Editing a nanobody against a DUF5655 domain-containing protein

The target was a DUF5655 domain-containing protein from unclassified Candidatus Peregrinibacteria, possibly a single domain of it. The site lay mainly along a helix that mixes charged and hydrophobic side chains, with a neighboring loop and a little of a strand.

Target sequence: MILICRSILKKELNPLKDYFSMEVVIESILKAQKGLGEEIKGSPMKNSKLVKVYLTGKRCAVRVVHLLLVNKNHWIPLVLRLKKDKQVGENISIHNPAFKKLLEKNIDLVLEDLKNGDYKSLSLL

Starting nanobody (VHH): QVQLQESGGGLVQAGGSLRLSCAVSGITFSYYLMYWYRQAPGKQRELVAIIRNGGNTKYADSAKGRFTISRDNTKNTVYLQMDNLKPEDTAVYYCNAYYDLQNYWGQGTQVTVSS

Nothing here was measured: the structures were predicted, and every binding outcome was inferred from them. Numbering is sequential along each chain and follows no antibody scheme.

At the start, the binder's CDR1 placed Y31 against target P44 and I107, and L33 against target L111 and E112. CDR2 faced the target's acidic D108 and E112. Binder Y35, N96, Y98 and N103 gathered around target K115, while L101 in CDR3 reached target M45 and L69. Each variant was made by editing the best design so far and was compared with it.

1. R52H in CDR2 gave a much better predicted binder. The arginine had rested against target D108 and formed a salt bridge with E112, whereas histidine kept the D108 contact and hydrogen-bonded to E112. Binder K58 now supplied a salt bridge to that glutamate and binder L33 reached D108, although binder Y98 lost its hydrogen bond to the target's K115 backbone. The compact ring may have let its neighbors settle more closely against the helix. H52 was carried forward.

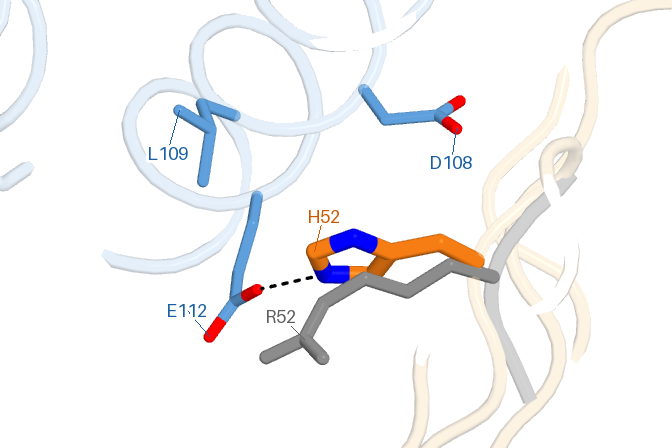
R52H beside target D108, L109 and E112, with the old side chain in gray, the new one in orange and target residues in blue. These views use one predicted model apiece and draw its polar contacts as dashes; the description keeps to bonds found in a majority of the models.

2. N56E in CDR2 left predicted binding about the same. Asparagine had only grazed target K105, and glutamate did likewise. Opposite charges could have paired here, but no salt bridge appeared, and N56 was kept.

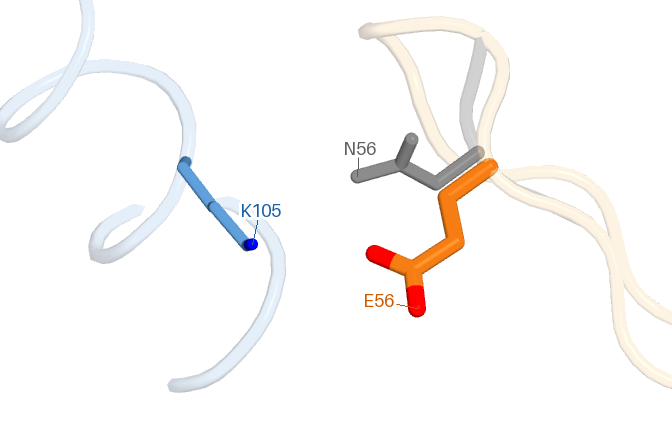
N56E near target K105.

3. Y31W in CDR1 was computed to be favorable. Tyrosine had lain against target P44 and I107. Tryptophan kept both contacts, extended to E104 and D108, and hydrogen-bonded to D108. The broader indole, with its NH donor, probably suited a patch where hydrophobic and acidic groups sit side by side. W31 joined H52 in the best design so far.

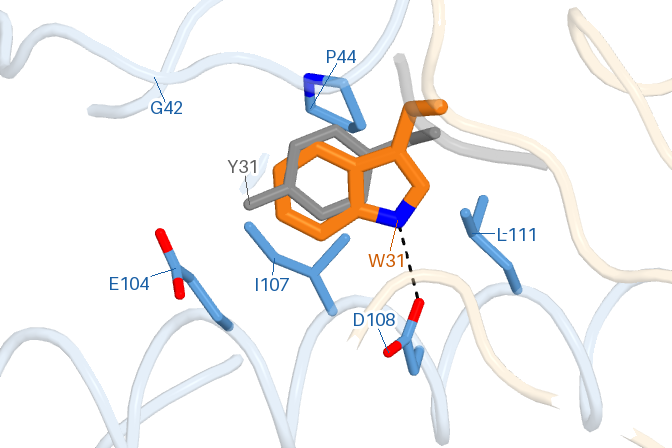
Y31W among target G42, P44, E104, I107, D108 and L111.

4. With L33V in CDR1, the nanobody became a much poorer predicted binder. Leucine had touched D108, L111 and E112 on the target helix, but the variant could not be placed on the target with confidence. Valine is shorter and branches closer to the backbone, so it may have lacked the necessary reach, though there were no reliable new contacts to confirm that. L33 stayed.

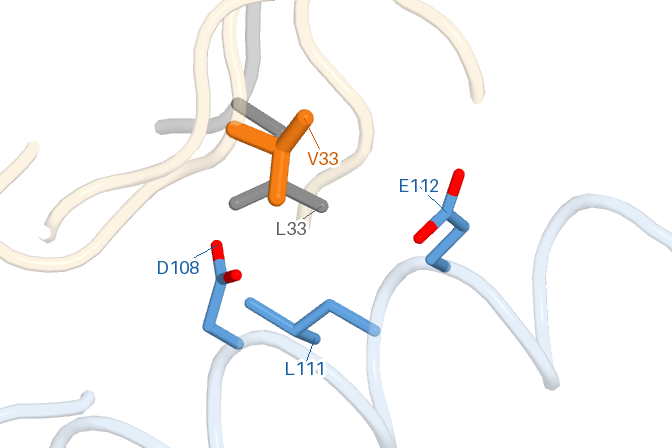
L33V with target D108, L111 and E112.

5. N103Y in CDR3 was computed to be strongly unfavorable. Asparagine had hydrogen-bonded to target K115, while tyrosine leaned against that lysine and bonded to its backbone instead. A small amide may have fitted the cluster around the lysine better than a bulky ring, but the contacts did not fully explain so large a drop. The edit was discarded.

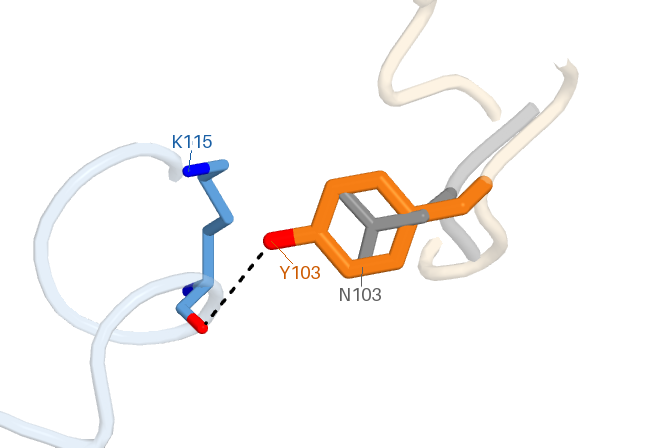
N103Y next to target K115.

6. N56T made no appreciable difference to predicted binding. The asparagine's glancing contact with target K105 gave way to a threonine with no consistent target partner. Together with N56E, this suggested that position 56 contributed little to the interface. The best design so far was unchanged.

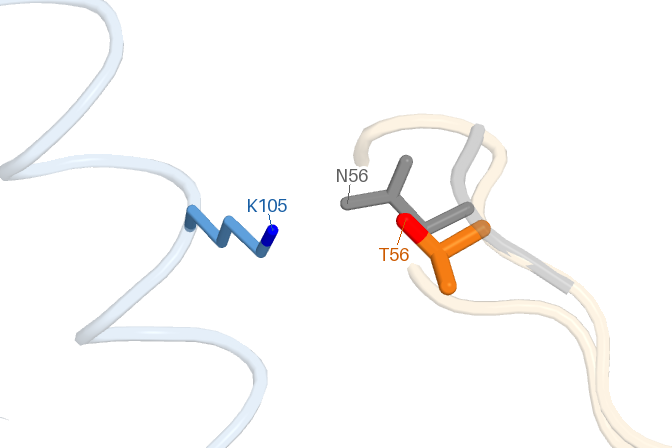
N56T near target K105.

7. N53R in CDR2 produced a far poorer predicted binder. The backbone of N53 had hydrogen-bonded to target D108. Arginine replaced that bond with a salt bridge and lay against target I107 and D108, and binder Y98 regained its bond to the K115 backbone. However, binder W31 lost its contacts with target P44, E104 and I107. The arginine appeared to compete with the tryptophan for the same surface, at a cost the new charge pair did not repay. N53 was retained.

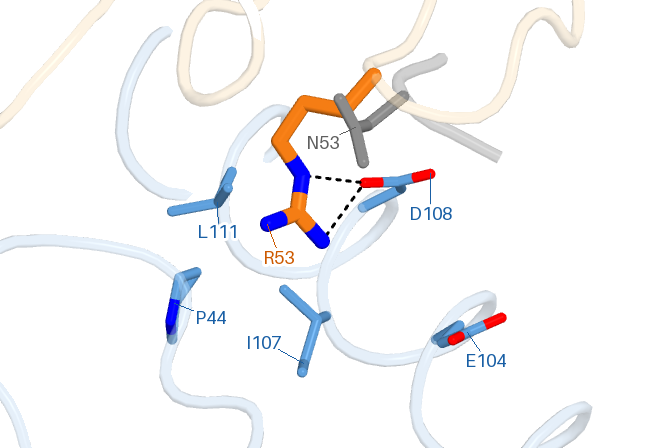
N53R with target P44, E104, I107, D108 and L111.

8. Y98D in CDR3 was computed to be highly unfavorable. Tyrosine had rested on target L111 and K115, and with aspartate no dependable binding arrangement emerged. An acid near a lysine can look attractive, but the edit also removed a broad ring that probably covered the leucine and the lysine's hydrocarbon stem. Y98 remained.

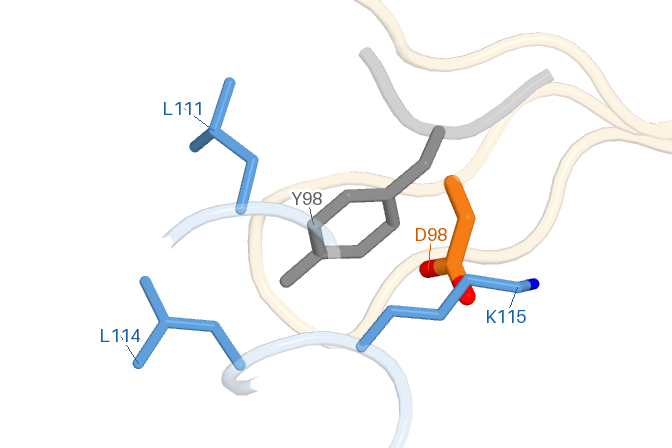
Y98D, overlaid on the earlier design's pose, with target L111, L114 and K115.

9. Y35K, G54K and L101I, one edit in each CDR, together made a much poorer predicted binder. Previously, Y35 had touched target K115, the G54 backbone had bonded to target D108, and L101 had met target M45 and L69. The variant's placement was too uncertain to read new contacts. Putting a lysine beside target K115 could have caused repulsion, but the effects of the three edits could not be separated. The variant was dropped.

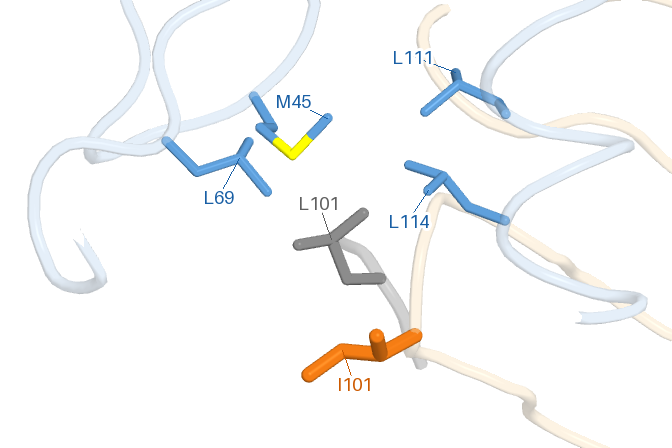
L101I, with the variant overlaid on the earlier design's pose, beside target M45, L69, L111 and L114.

10. The combination of L33Y, G54A and N103P was computed to be very unfavorable. It altered the leucine lying on the target helix, the glycine whose backbone bonded to target D108, and an asparagine that bonded to target K115. No trustworthy complex was predicted. Tyrosine might have crowded the helix, and proline both lacks the amide side chain and restricts the backbone, but neither could be singled out. None of these edits was kept.

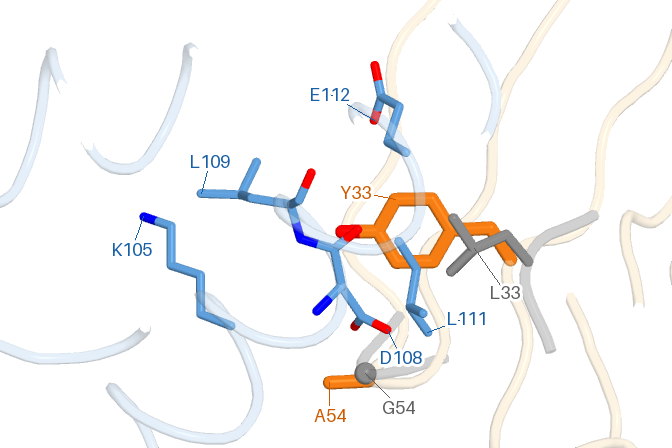
L33Y and G54A, overlaid on the earlier design's pose, with target K105, D108, L109, L111 and E112.

11. F29Y and S30G in CDR1, along with G54K in CDR2, yielded a better predicted binder. Y29 preserved the phenylalanine's contacts with target M45 and K46 and added a hydrogen bond to the backbone of target S43. S30 had had no consistent partner, and G30 only brushed target P44. K54 kept the backbone bond to target D108, while its side chain lay along target E104 and formed a salt bridge with it. Nearby, binder W31 gained a backbone-to-backbone bond with target P44 and a contact with L111, but lost its hydrogen bond to D108. Binder K58 settled against target E112, while binder L33 and L101 lost touch with target D108 and L69, respectively. A closer fit to the loop and the extra charge pair were both plausible contributors, though no edit was tested alone. All three were carried forward.

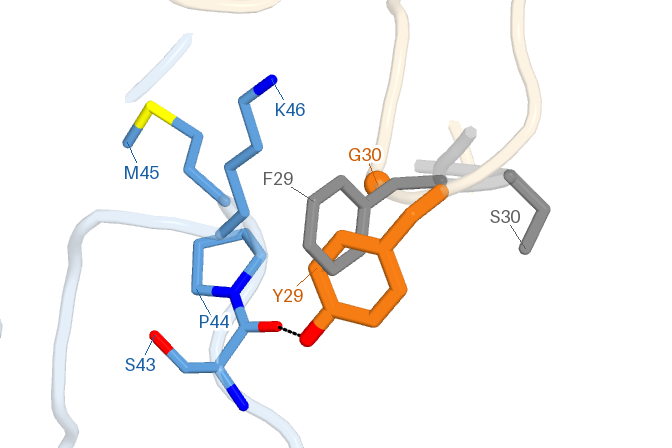
F29Y and S30G beside target S43, P44, M45 and K46.

12. Y35W, K54N and N96S, spread across the three CDRs, were computed to be unfavorable as a set. W35 still touched target K115, as the tyrosine had. N54 kept the backbone bond to target D108 and added another hydrogen bond there, but gave up the lysine's packing and salt bridge with E104. S96 lost the asparagine's bond to target K115, and binder K58 no longer packed against target E112. Either lost polar interaction could have mattered, and the set was not adopted.

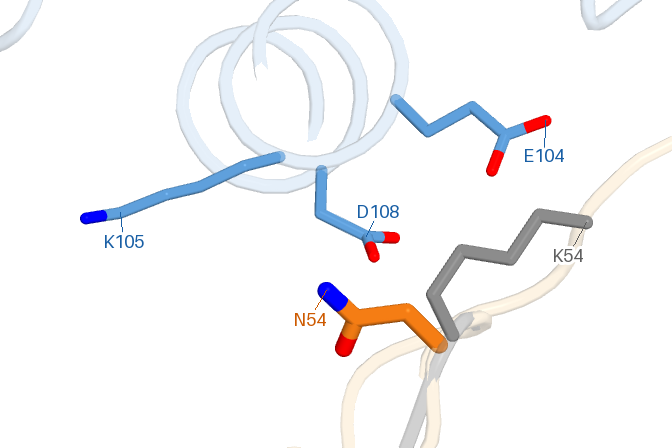
K54N with target E104, K105 and D108.

13. W31F resulted in a poorer predicted binder. Phenylalanine retained the backbone bond to target P44 and touched the same target residues, P44, E104, I107, D108 and L111, while binder L33 regained contact with D108. The contacts therefore did not explain the decline. Perhaps the smaller ring filled the space less completely. W31 stayed.

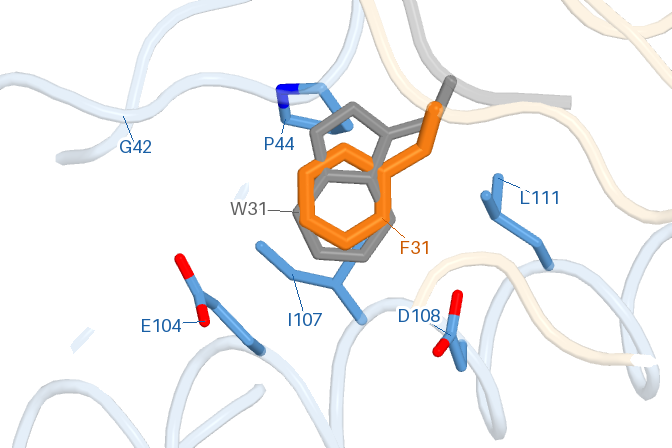
W31F among target G42, P44, E104, I107, D108 and L111.

14. L33R was computed to be strongly unfavorable. Leucine had lain against target L111 and E112. Arginine left L111, formed salt bridges with target D108 and E112, and bonded to the D108 backbone. Meanwhile, binder H52 lost its hydrogen bond to E112, and the backbones of binder N53 and K54 lost theirs to D108, although L101 regained target L69. The likely problem was that arginine gave up hydrophobic packing and disturbed acids that CDR2 already engaged. L33 was kept.

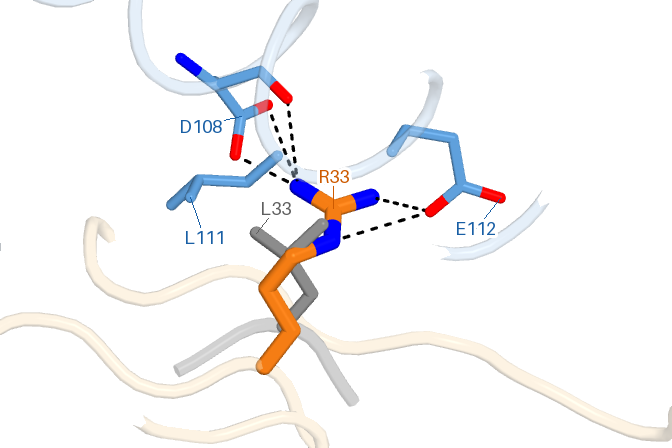
L33R with target D108, L111 and E112.

15. L101W in CDR3 led to a far poorer predicted binder. Leucine had touched only target M45 at this stage, whereas tryptophan reached target L3, M45, L69 and L114. That wider hydrophobic contact did not account for the result. The large ring may have been awkward to accommodate, and the edit was set aside.

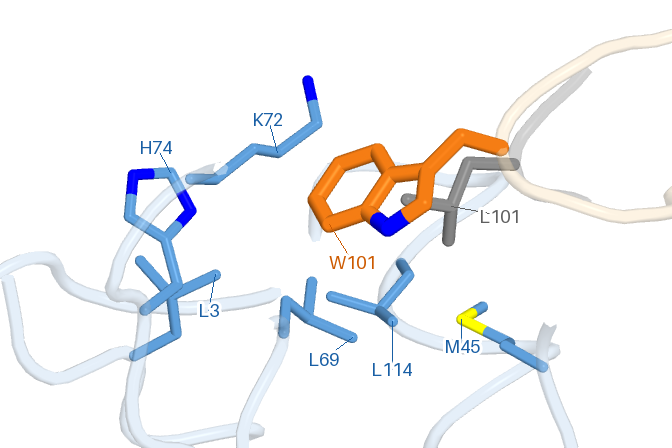
L101W among target L3, M45, L69, K72, H74 and L114.

16. Combining L33S, H52R and K54G was computed to be highly unfavorable. Serine lost the leucine's contacts with target L111 and E112 and merely skimmed D108. R52 formed a salt bridge with target E112 but lacked the contact with L109 that histidine had by then acquired. G54 kept its backbone bond to target D108 while losing E104. Binder K58 also let go of target E112, and binder Y98 of target L114. The damage was plausibly shared among the edits, and none was retained.

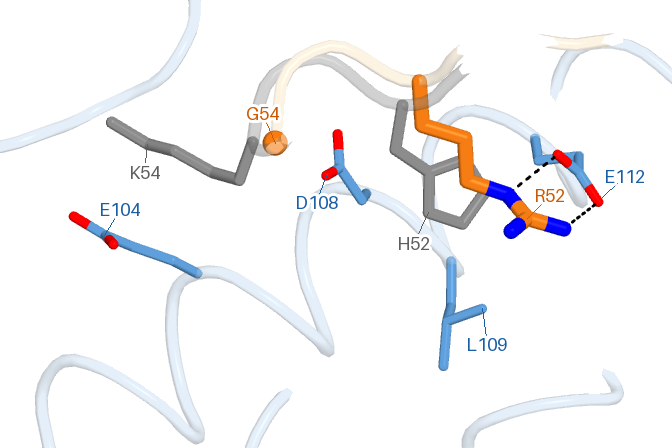
H52R and K54G with target E104, D108, L109 and E112.

17. Y98D, now made in the design carrying Y29, G30 and K54, gave a much poorer predicted binder. Tyrosine had covered target L111, L114 and K115, while aspartate touched only K115 and formed no salt bridge. Binder W31 regained its hydrogen bond to target D108, and binder L101 its contact with target L69, without making up the difference. Similar outcomes in two backgrounds suggested that the ring's coverage mattered, and Y98 remained.

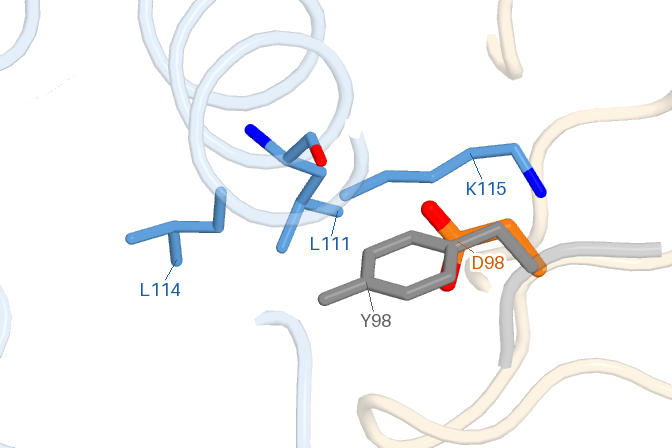
Y98D beside target L111, L114 and K115.

18. Y29S, W31Y and H52R together were computed to be very unfavorable. Serine lost the tyrosine's hold on target S43, M45 and K46. Y31 kept target P44, I107 and L111 but no longer reached E104 or D108. R52 exchanged the histidine's hydrogen bond to target E112 for a salt bridge and lost L109. The backbone bonds from binder N53 and K54 to D108 also disappeared, as did the packing of binder K58 on E112. The fit seemed to loosen at both loop and helix, with no single edit isolated as the cause, and the variant was dropped.

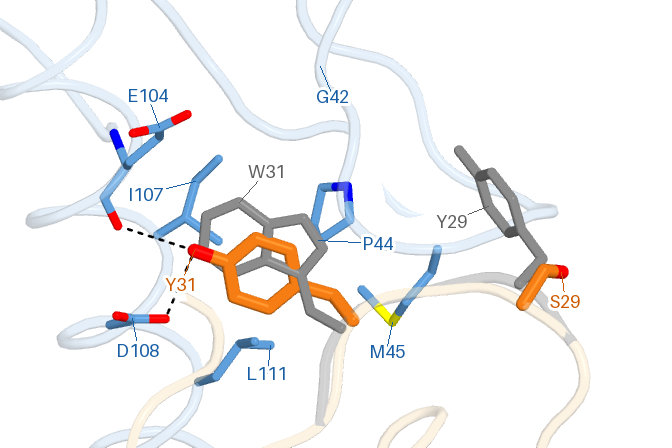
W31Y and Y29S with target G42, P44, M45, E104, I107, D108 and L111.

19. I50L in CDR2 was computed to be roughly neutral. Both isomers made only marginal contact with target E112, so moving the side-chain branch probably changed little at the interface. I50 was left in place.

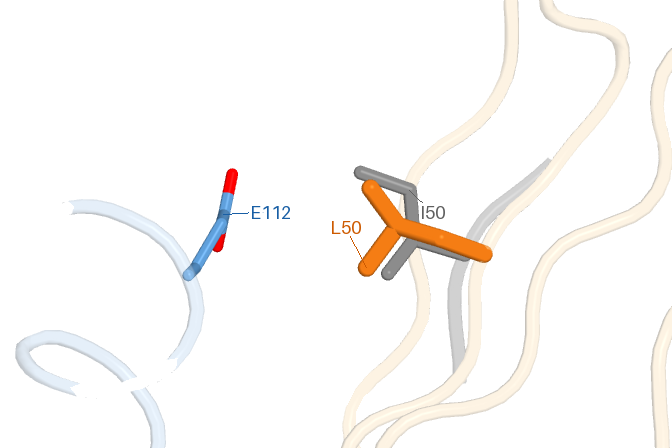
I50L near target E112.

The best design overall was variant 11, which carried F29Y, S30G, Y31W, R52H and G54K. It was a far better predicted binder than the starting nanobody, and its interface was modelled with confidence.

Final sequence: QVQLQESGGGLVQAGGSLRLSCAVSGITYGWYLMYWYRQAPGKQRELVAIIHNKGNTKYADSAKGRFTISRDNTKNTVYLQMDNLKPEDTAVYYCNAYYDLQNYWGQGTQVTVSS

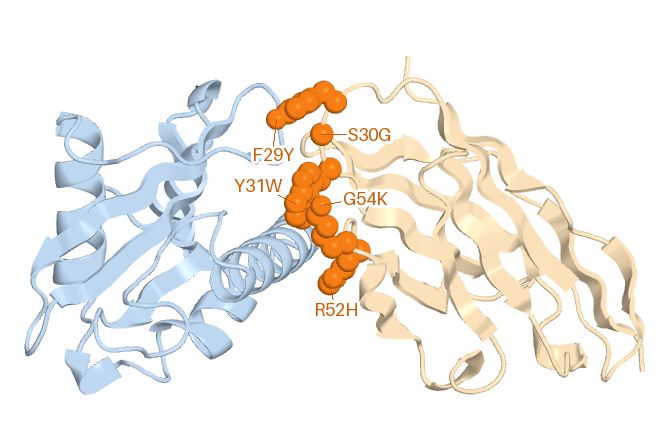
The whole final complex, with the target in pale blue, the binder in pale orange and the side chains that differ from the start as orange spheres.

For this target, the predictions favored aromatic and hydrophobic packing flanked by well-placed polar groups. Tryptophan at binder position 31 spanned target P44 and the helix, and was preferred to tyrosine or phenylalanine. Leucine at 33 suited target L111 and E112, and tyrosine at 98 covered target L111, L114 and K115. Binder Y35 and the small amides N96 and N103 completed the surroundings of that lysine, while a moderately sized leucine at 101 met target M45.

Along the helix's acidic face, the predictions favored histidine over arginine at binder position 52, with K58 pairing with target E112 and the backbones of 53 and 54 bonding to target D108. Lysine at 54, facing target E104, and tyrosine at 29, on the target loop, were supported as part of a set with glycine at 30. Binder positions 50 and 56 were indifferent to the edits tried.

The predictions argued against shortening or charging L33, replacing the ring at 98 with an acid, and putting bulky aromatics at 101 or 103. They also disfavored arginine at 33 or 53, where new salt bridges came with the loss of contacts that neighboring binder residues already made.